# Mutating a nanobody against an HxlR-type helix-turn-helix protein

The target is an HTH hxlR-type domain-containing protein from Pseudomonadota.

Target sequence: MKNQTIEPRVYDEDECAGCTGPEPIDILRFQRAIRAITGKWKIEIVCILVEGPLRFGELRRRLPGVTQHMLTEQLRDLANNGIVIRNAFAEIPPRVEYELSQAGIDLMPMLREMRDWMLKYEHQLTAP

Starting nanobody, numbered sequentially rather than by an antibody scheme: EVQLVESGGGLVQAGGSLRLSCVASGITIDDFLMAWYRQPPGNERDWVATILGDKTVYADSVKGRFTVSRDNAKNTLYLQMNSLEPEDTATYYCWDGAVDIWGQGTLVTVSS

Modelled complex:
């Protein structure tokens, strides 16, 4: 096993539960989870959908500057990752709505914690 | 700009066949909900067929005669219409559920 020089700063491992070496597979799982919601428009879409299902046009109107192409791609990505559900209703003409899955709903407390963390350390974290 | 453009309509005798195409531009279609509708002259727009993934559903009036399919490599939805009847005369519209948009339509006229 080959190691590089270790950083001189020492952290209390009990205070940083994620810092003490989970299995590499667990890190990849965290990275996959983070990637499911990062990227253009994804957090905004999730936040807008928290109040209930919306049609594509309603979503687009609440996202100034988003193109139809970009919104379609982001909704597809969120659906493929299980965060958004694309509901089709068997009426004539068929109606389509987008809503958060239970996984998407359960993500909201974590996003609120991240916002609170960001606000607490804002001047350190928002450097260009 | 996202658009759907239908083509393949025209005049055909009863018992004949036509194949309609609906080409999407500005997006790549996937396996989500798409449909065909038709509007007979002087009447309301009627549902014809729906495709979602590999599942297809048809209005009773066209079942057994019409087949909906799509080719994602060509970004195109198709409607194969066989055994056409004068009652099939209409403007046919393509609809994409992901973006909730309509094409401009293609006219099919079935003569006796």

All structures and outcomes here are model predictions, and none has been checked by experiment.

## Round 1: Position 32

Mutating the binder's phenylalanine 32 to tyrosine is expected to hurt badly. In CDR1, Phe32 rests against the target's Arg86 and Val96, whereas the mutant cannot be placed reliably. The added hydroxyl may be hard to bury without a hydrogen-bond partner. The starting design remains the incumbent.

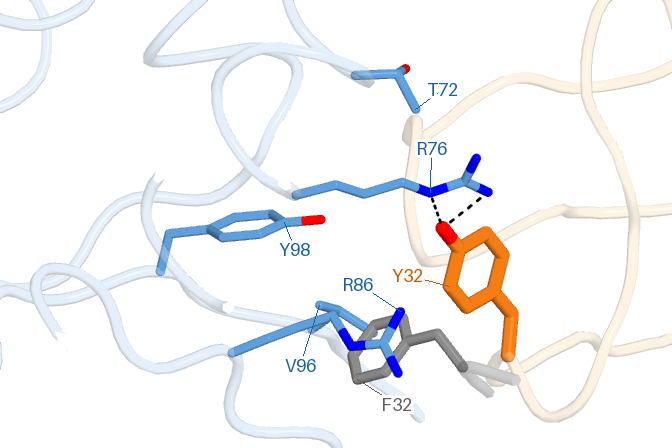
Phenylalanine 32 (gray) to tyrosine (orange), with target Thr72, Arg76, Arg86, Val96 and Tyr98 in blue. Dashes in these pictures mark polar contacts in a single prediction; the text follows the consensus of the predictions, so the two can differ.

## Round 2: Positions 57 and 98

Changing valine 57 to arginine and alanine 98 to isoleucine is predicted to destabilize the complex severely. Val57 in CDR2 has no lasting contact, while the backbone of Ala98 in CDR3 hydrogen-bonds to target Tyr98. The mutant has no dependable binding mode, and either change could be responsible.

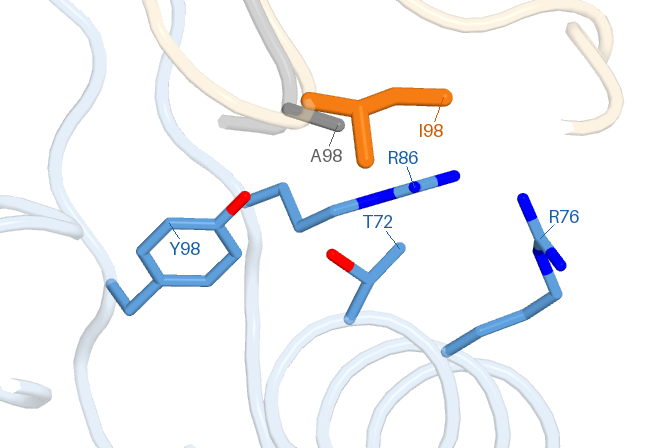
Alanine 98 to isoleucine, with target Thr72, Arg76, Arg86 and Tyr98.

## Round 3: Positions 30 and 99

The pair aspartate 30 to glycine and valine 99 to isoleucine underperforms in silico. Asp30 in CDR1 forms salt bridges with target Arg76 and Arg86, and Val99 in CDR3 lies against target Phe56 and Thr72. Removing the carboxylate is a plausible cost, but the mutant's placement is uncertain and the mutations are not separated.

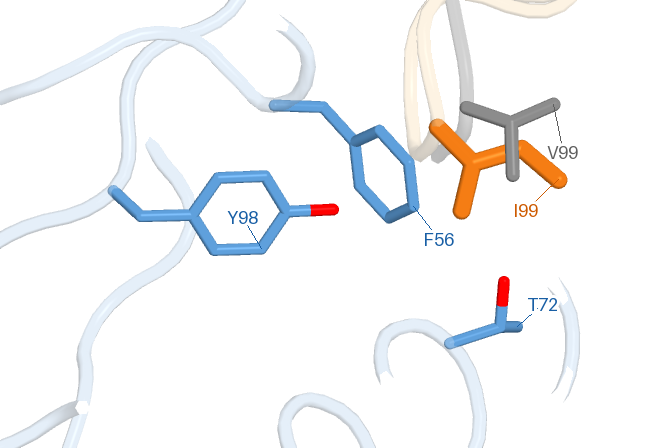
Valine 99 to isoleucine, with target Phe56, Thr72 and Tyr98.

## Round 4: Positions 28 and 97

With threonine 28 to alanine and glycine 97 to threonine, the nanobody is far less likely to bind, by the model. Thr28 in CDR1 makes a backbone hydrogen bond to target Arg76, and Gly97 in CDR3 grazes target Val96 and Tyr98. Alanine could keep a backbone bond, so these contacts do not explain why no convincing complex emerges.

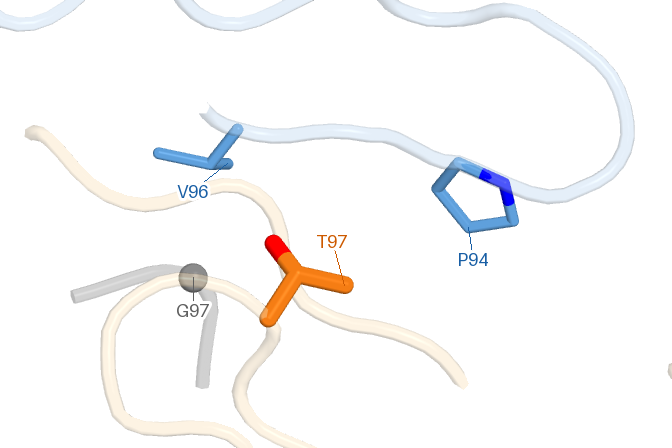
Glycine 97 to threonine, with target Pro94 and Val96.

## Round 5: Position 101

Swapping isoleucine 101 to leucine makes no appreciable predicted difference. Both isomers only brush target Gln68, so this CDR3 position probably contributes little. Ile101 stays.

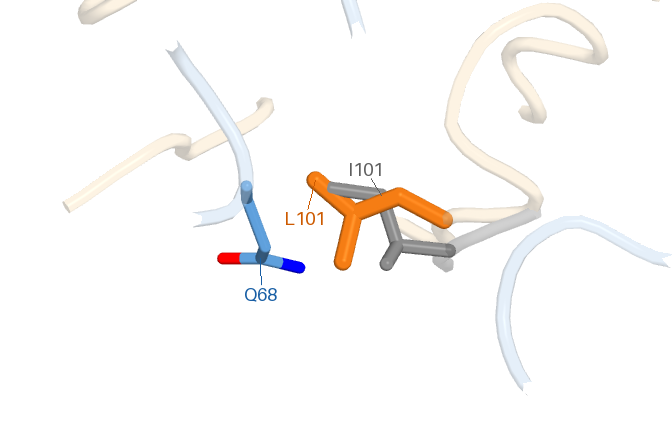
Isoleucine 101 to leucine, with target Gln68.

## Round 6: Positions 28 and 97

Combining threonine 28 to glutamate with glycine 97 to serine is expected to hurt greatly. No trustworthy structure shows what becomes of the backbone bond to target Arg76. As in round 4, both positions change together, so neither can be blamed alone.

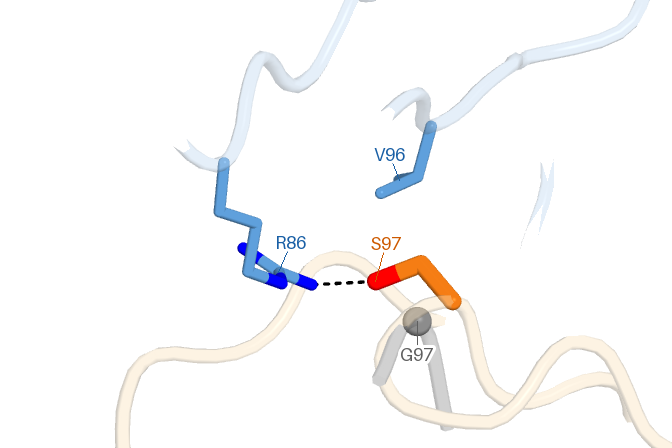
Glycine 97 to serine, with target Arg86 and Val96.

## Round 7: Position 98

Mutating alanine 98 to aspartate is predicted to stabilize the complex, and this design becomes the incumbent. The backbone bond to target Tyr98 gives way to a salt bridge with target Arg86, whose positive charge suits the new carboxylate.

The whole binder also shifts. Its Asp31 gains a backbone hydrogen bond to target Arg86, while its Leu33 and Trp47 meet target Phe89 and Pro94, respectively. It loses the backbone bonds from Gly26 to target His69 and from Thr28 to target Arg76, along with Asp30's salt bridge to that arginine. The gain may reflect this rearrangement as well as the new charge pair.

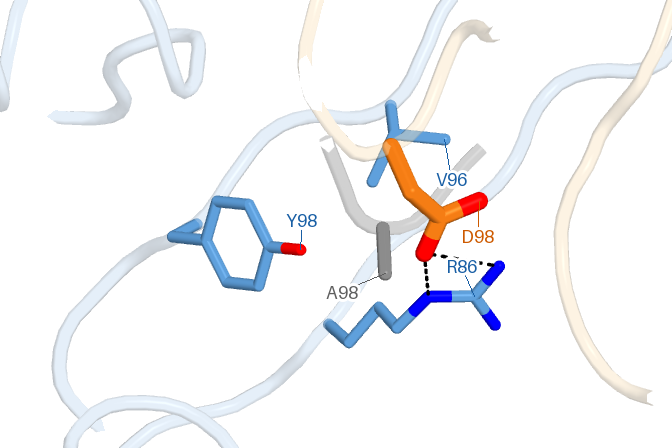
Alanine 98 to aspartate, with target Arg86, Val96 and Tyr98.

## Round 8: Positions 33 and 98

A variant carrying leucine 33 to isoleucine and aspartate 98 to leucine underperforms heavily in silico. In the incumbent, Leu33 of CDR1 covers target Ala88, Phe89 and Val96, and Asp98 pairs with target Arg86. Leucine cannot make that salt bridge, and isoleucine's branch near the backbone may fit poorly. Either could explain the lack of a reliable complex.

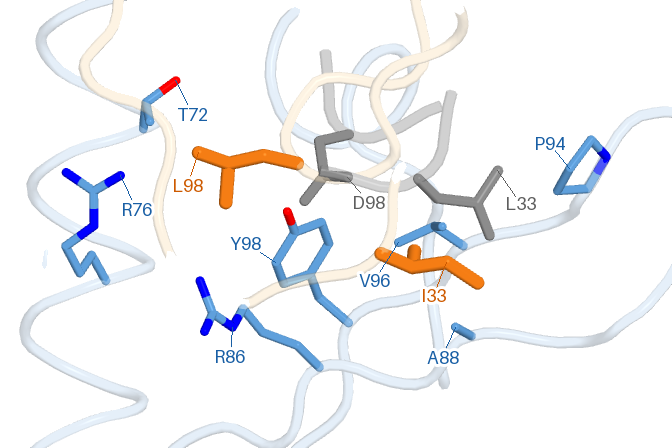
Leucine 33 to isoleucine and aspartate 98 to leucine, with target residues including Arg86, Ala88 and Val96.

## Round 9: Positions 57 and 99

Introducing valine 57 to tryptophan and valine 99 to lysine makes binding much less likely, by the model. In the incumbent, Val57 touches target Glu91 and Val99 sits on target Phe56; the mutant finds no clear position. Tryptophan may be too bulky, or lysine's charge may be unwelcome at a nonpolar contact.

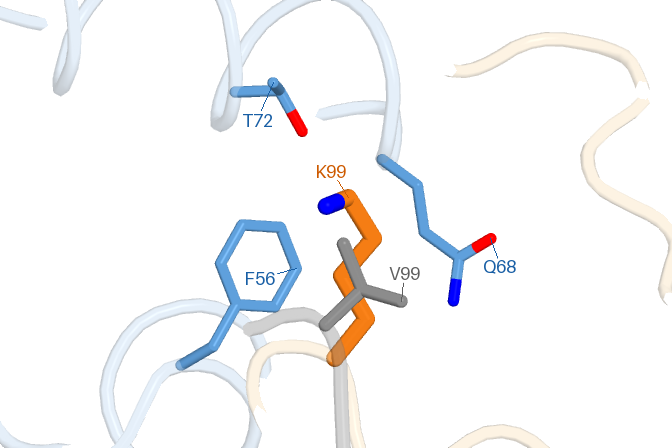
Valine 99 to lysine, with target Phe56, Gln68 and Thr72.

## Round 10: Position 33

On its own, leucine 33 to serine is predicted to destabilize the complex sharply. A small polar side chain probably cannot replace leucine's hydrophobic contact with target Ala88, Phe89 and Val96, and the binder's orientation becomes uncertain. Here the loss belongs to position 33 alone.

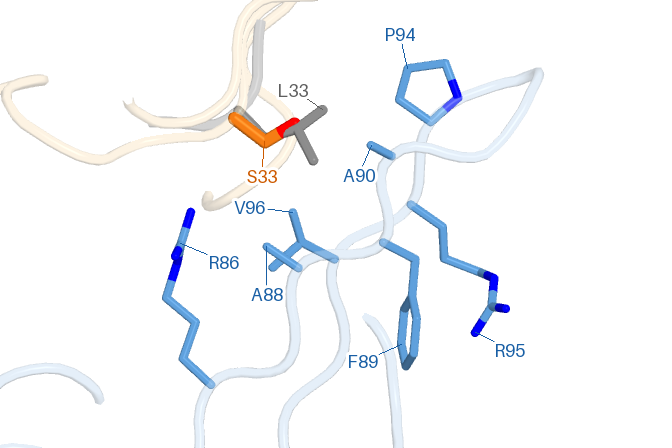
Leucine 33 to serine, with target residues including Ala88, Phe89 and Val96.

## Round 11: Positions 99 and 100

Together, valine 99 to isoleucine and aspartate 100 to glutamate are expected to help, and both enter the incumbent. Ile99 keeps the contact with target Phe56. Next to it in CDR3, Glu100 retains the salt bridge to target Arg55, now also lies against that residue, and hydrogen-bonds to the backbone of target Gly57. Its extra methylene seems to supply reach without changing the charge.

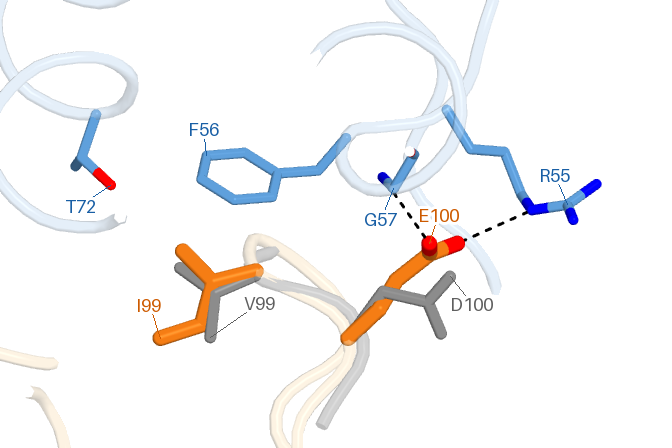
Aspartate 100 to glutamate and valine 99 to isoleucine, with target Arg55, Phe56, Gly57 and Thr72.

## Round 12: Positions 27 and 100

With isoleucine 27 to leucine and glutamate 100 to arginine, the design underperforms by a wide margin in silico. Leu27 in CDR1 preserves the contact with target Thr72. Arg100 still touches target Arg55, but adjacent positive charges replace the salt bridge, and the bond to target Gly57 disappears. Repulsion is the likeliest cause, although the mutations are not separated and other contacts change, with gains at target Arg76 and Pro94 and losses at Ala90 and Glu91.

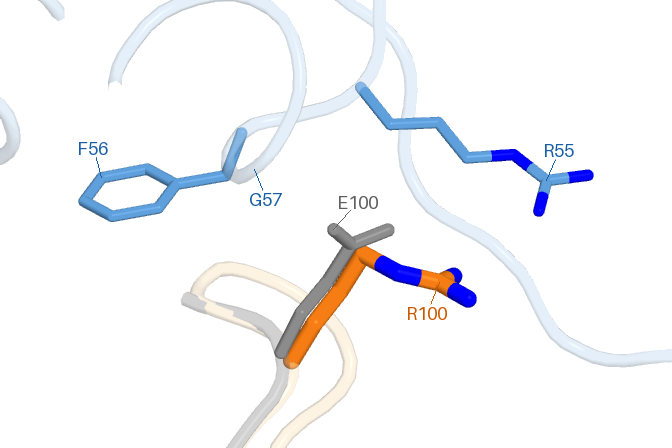
Glutamate 100 to arginine, with target Arg55, Phe56 and Gly57.

## Round 13: Position 99

Reverting isoleucine 99 to valine leaves predicted binding about the same, and the incumbent keeps Ile99. Either side chain rests on target Phe56. This points to Glu100 as the main source of the gain in round 11.

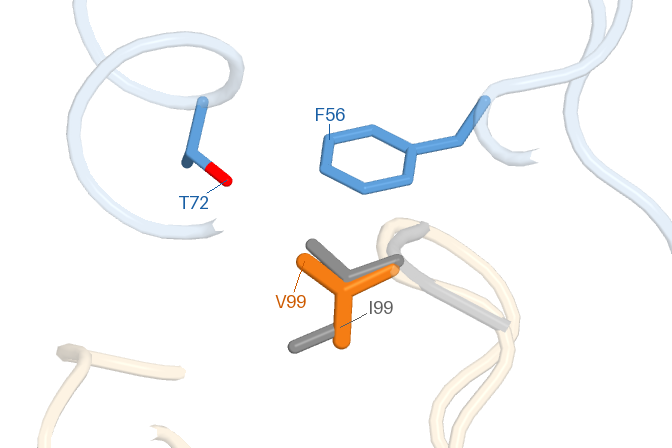
Isoleucine 99 to valine, with target Phe56 and Thr72.

## Round 14: Positions 52 and 100

Changing leucine 52 to glycine and glutamate 100 to lysine is expected to hurt severely. Glycine removes the CDR2 side chain that contacts target Ala88, and lysine reverses the charge facing target Arg55. Repulsion would agree with round 12, but no reliable structure results, and lost packing may also contribute.

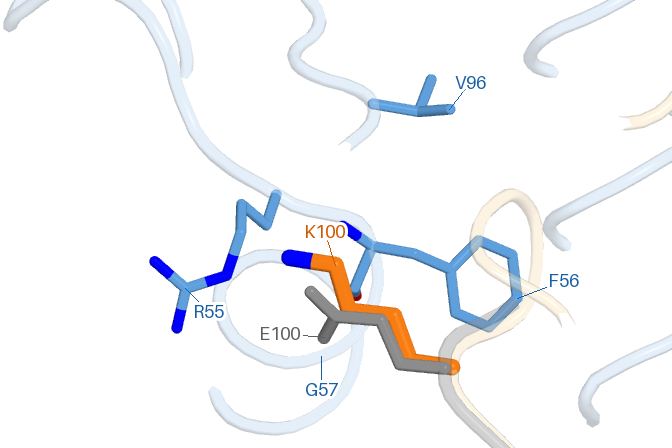
Glutamate 100 to lysine, overlaid on the earlier design's pose, with target Arg55, Phe56 and Gly57.

## Round 15: Position 26

Mutating glycine 26 to glutamate is roughly neutral in silico. This CDR1 position only skims target His69 before and after, so the added charge apparently finds no useful partner. Gly26 is retained.

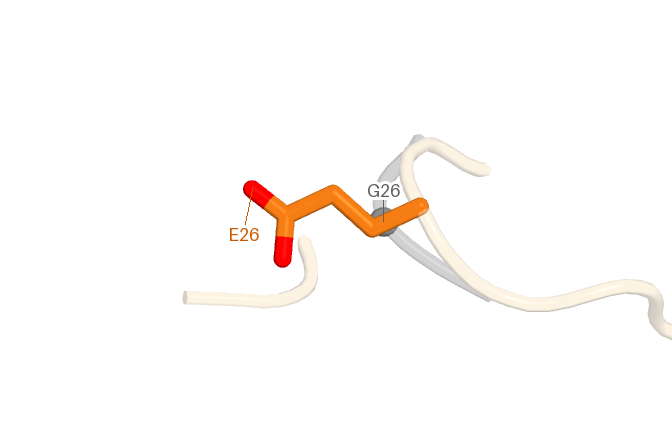
Glycine 26 to glutamate, with no target residue near enough to draw.

## Round 16: Positions 50 and 97

The combination of threonine 50 to isoleucine and glycine 97 to threonine outperforms the incumbent in silico and replaces it. In CDR2, Ile50 gives up threonine's hydrogen bond to the backbone of target Ala90, but still touches that residue and now reaches Pro94. Where Gly97 scarcely met target Val96, Thr97 lies along Pro94, Arg95 and Val96.

Elsewhere, the binder's Gly26 and Thr28 regain their backbone bonds and its Phe32 meets target Thr72. Its Trp47 loses contact with target Glu91 and Pro94, and its Val57 also leaves Glu91. Fuller packing may explain the gain, though neither mutation can be credited alone. Thr97 also appeared in round 4, so its companion mutation or the surrounding design evidently matters.

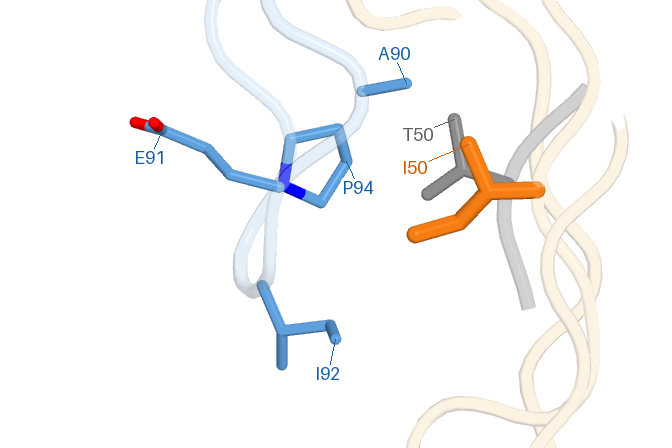
Threonine 50 to isoleucine, with target Ala90, Glu91, Ile92 and Pro94.

## The resulting design

The round 16 design is the best overall and, by the model, far more likely to bind than the start. It carries Ile50, Thr97, Asp98, Ile99 and Glu100, and its interface is predicted with confidence.

Final sequence: EVQLVESGGGLVQAGGSLRLSCVASGITIDDFLMAWYRQPPGNERDWVAIILGDKTVYADSVKGRFTVSRDNAKNTLYLQMNSLEPEDTATYYCWDTDIEIWGQGTLVTVSS

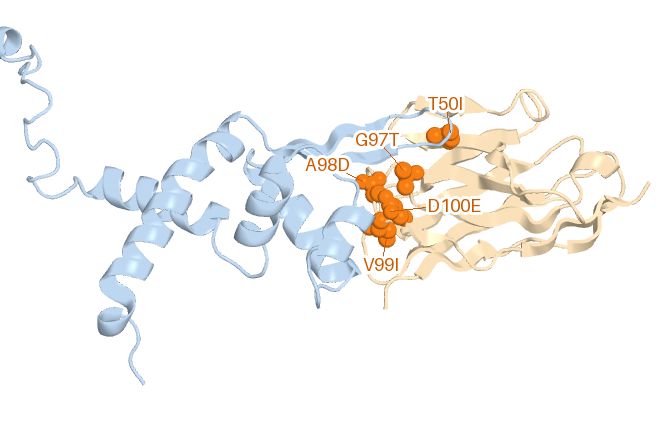
The final complex, with the target pale blue, the binder pale orange and side chains that differ from the start as orange spheres.

## What this target wants from a binder

The predictions favor acidic side chains facing the target's arginines: aspartate at binder position 98 for Arg86, joined there by Asp31, and glutamate at 100 for Arg55 and the Gly57 backbone.

They also favor close, largely nonpolar packing along the target's strands and loop from Ala88 to Val96, supplied by the binder's Leu33, Trp47, Ile50, Leu52 and Thr97. Valine or isoleucine at 99 suits target Phe56. The binder's Ile27 and Phe32 lie on the target helix bearing Thr72 and Arg76, supported by CDR1 backbone bonds. The changes tried at peripheral positions 26 and 101 matter little.

The clearest things to avoid are tyrosine at 32 and serine at 33, each predicted to be very damaging alone. Positive charge at 99 or 100 and bulky hydrophobic residues at 98 also look unfavorable, although that evidence comes only from paired mutations.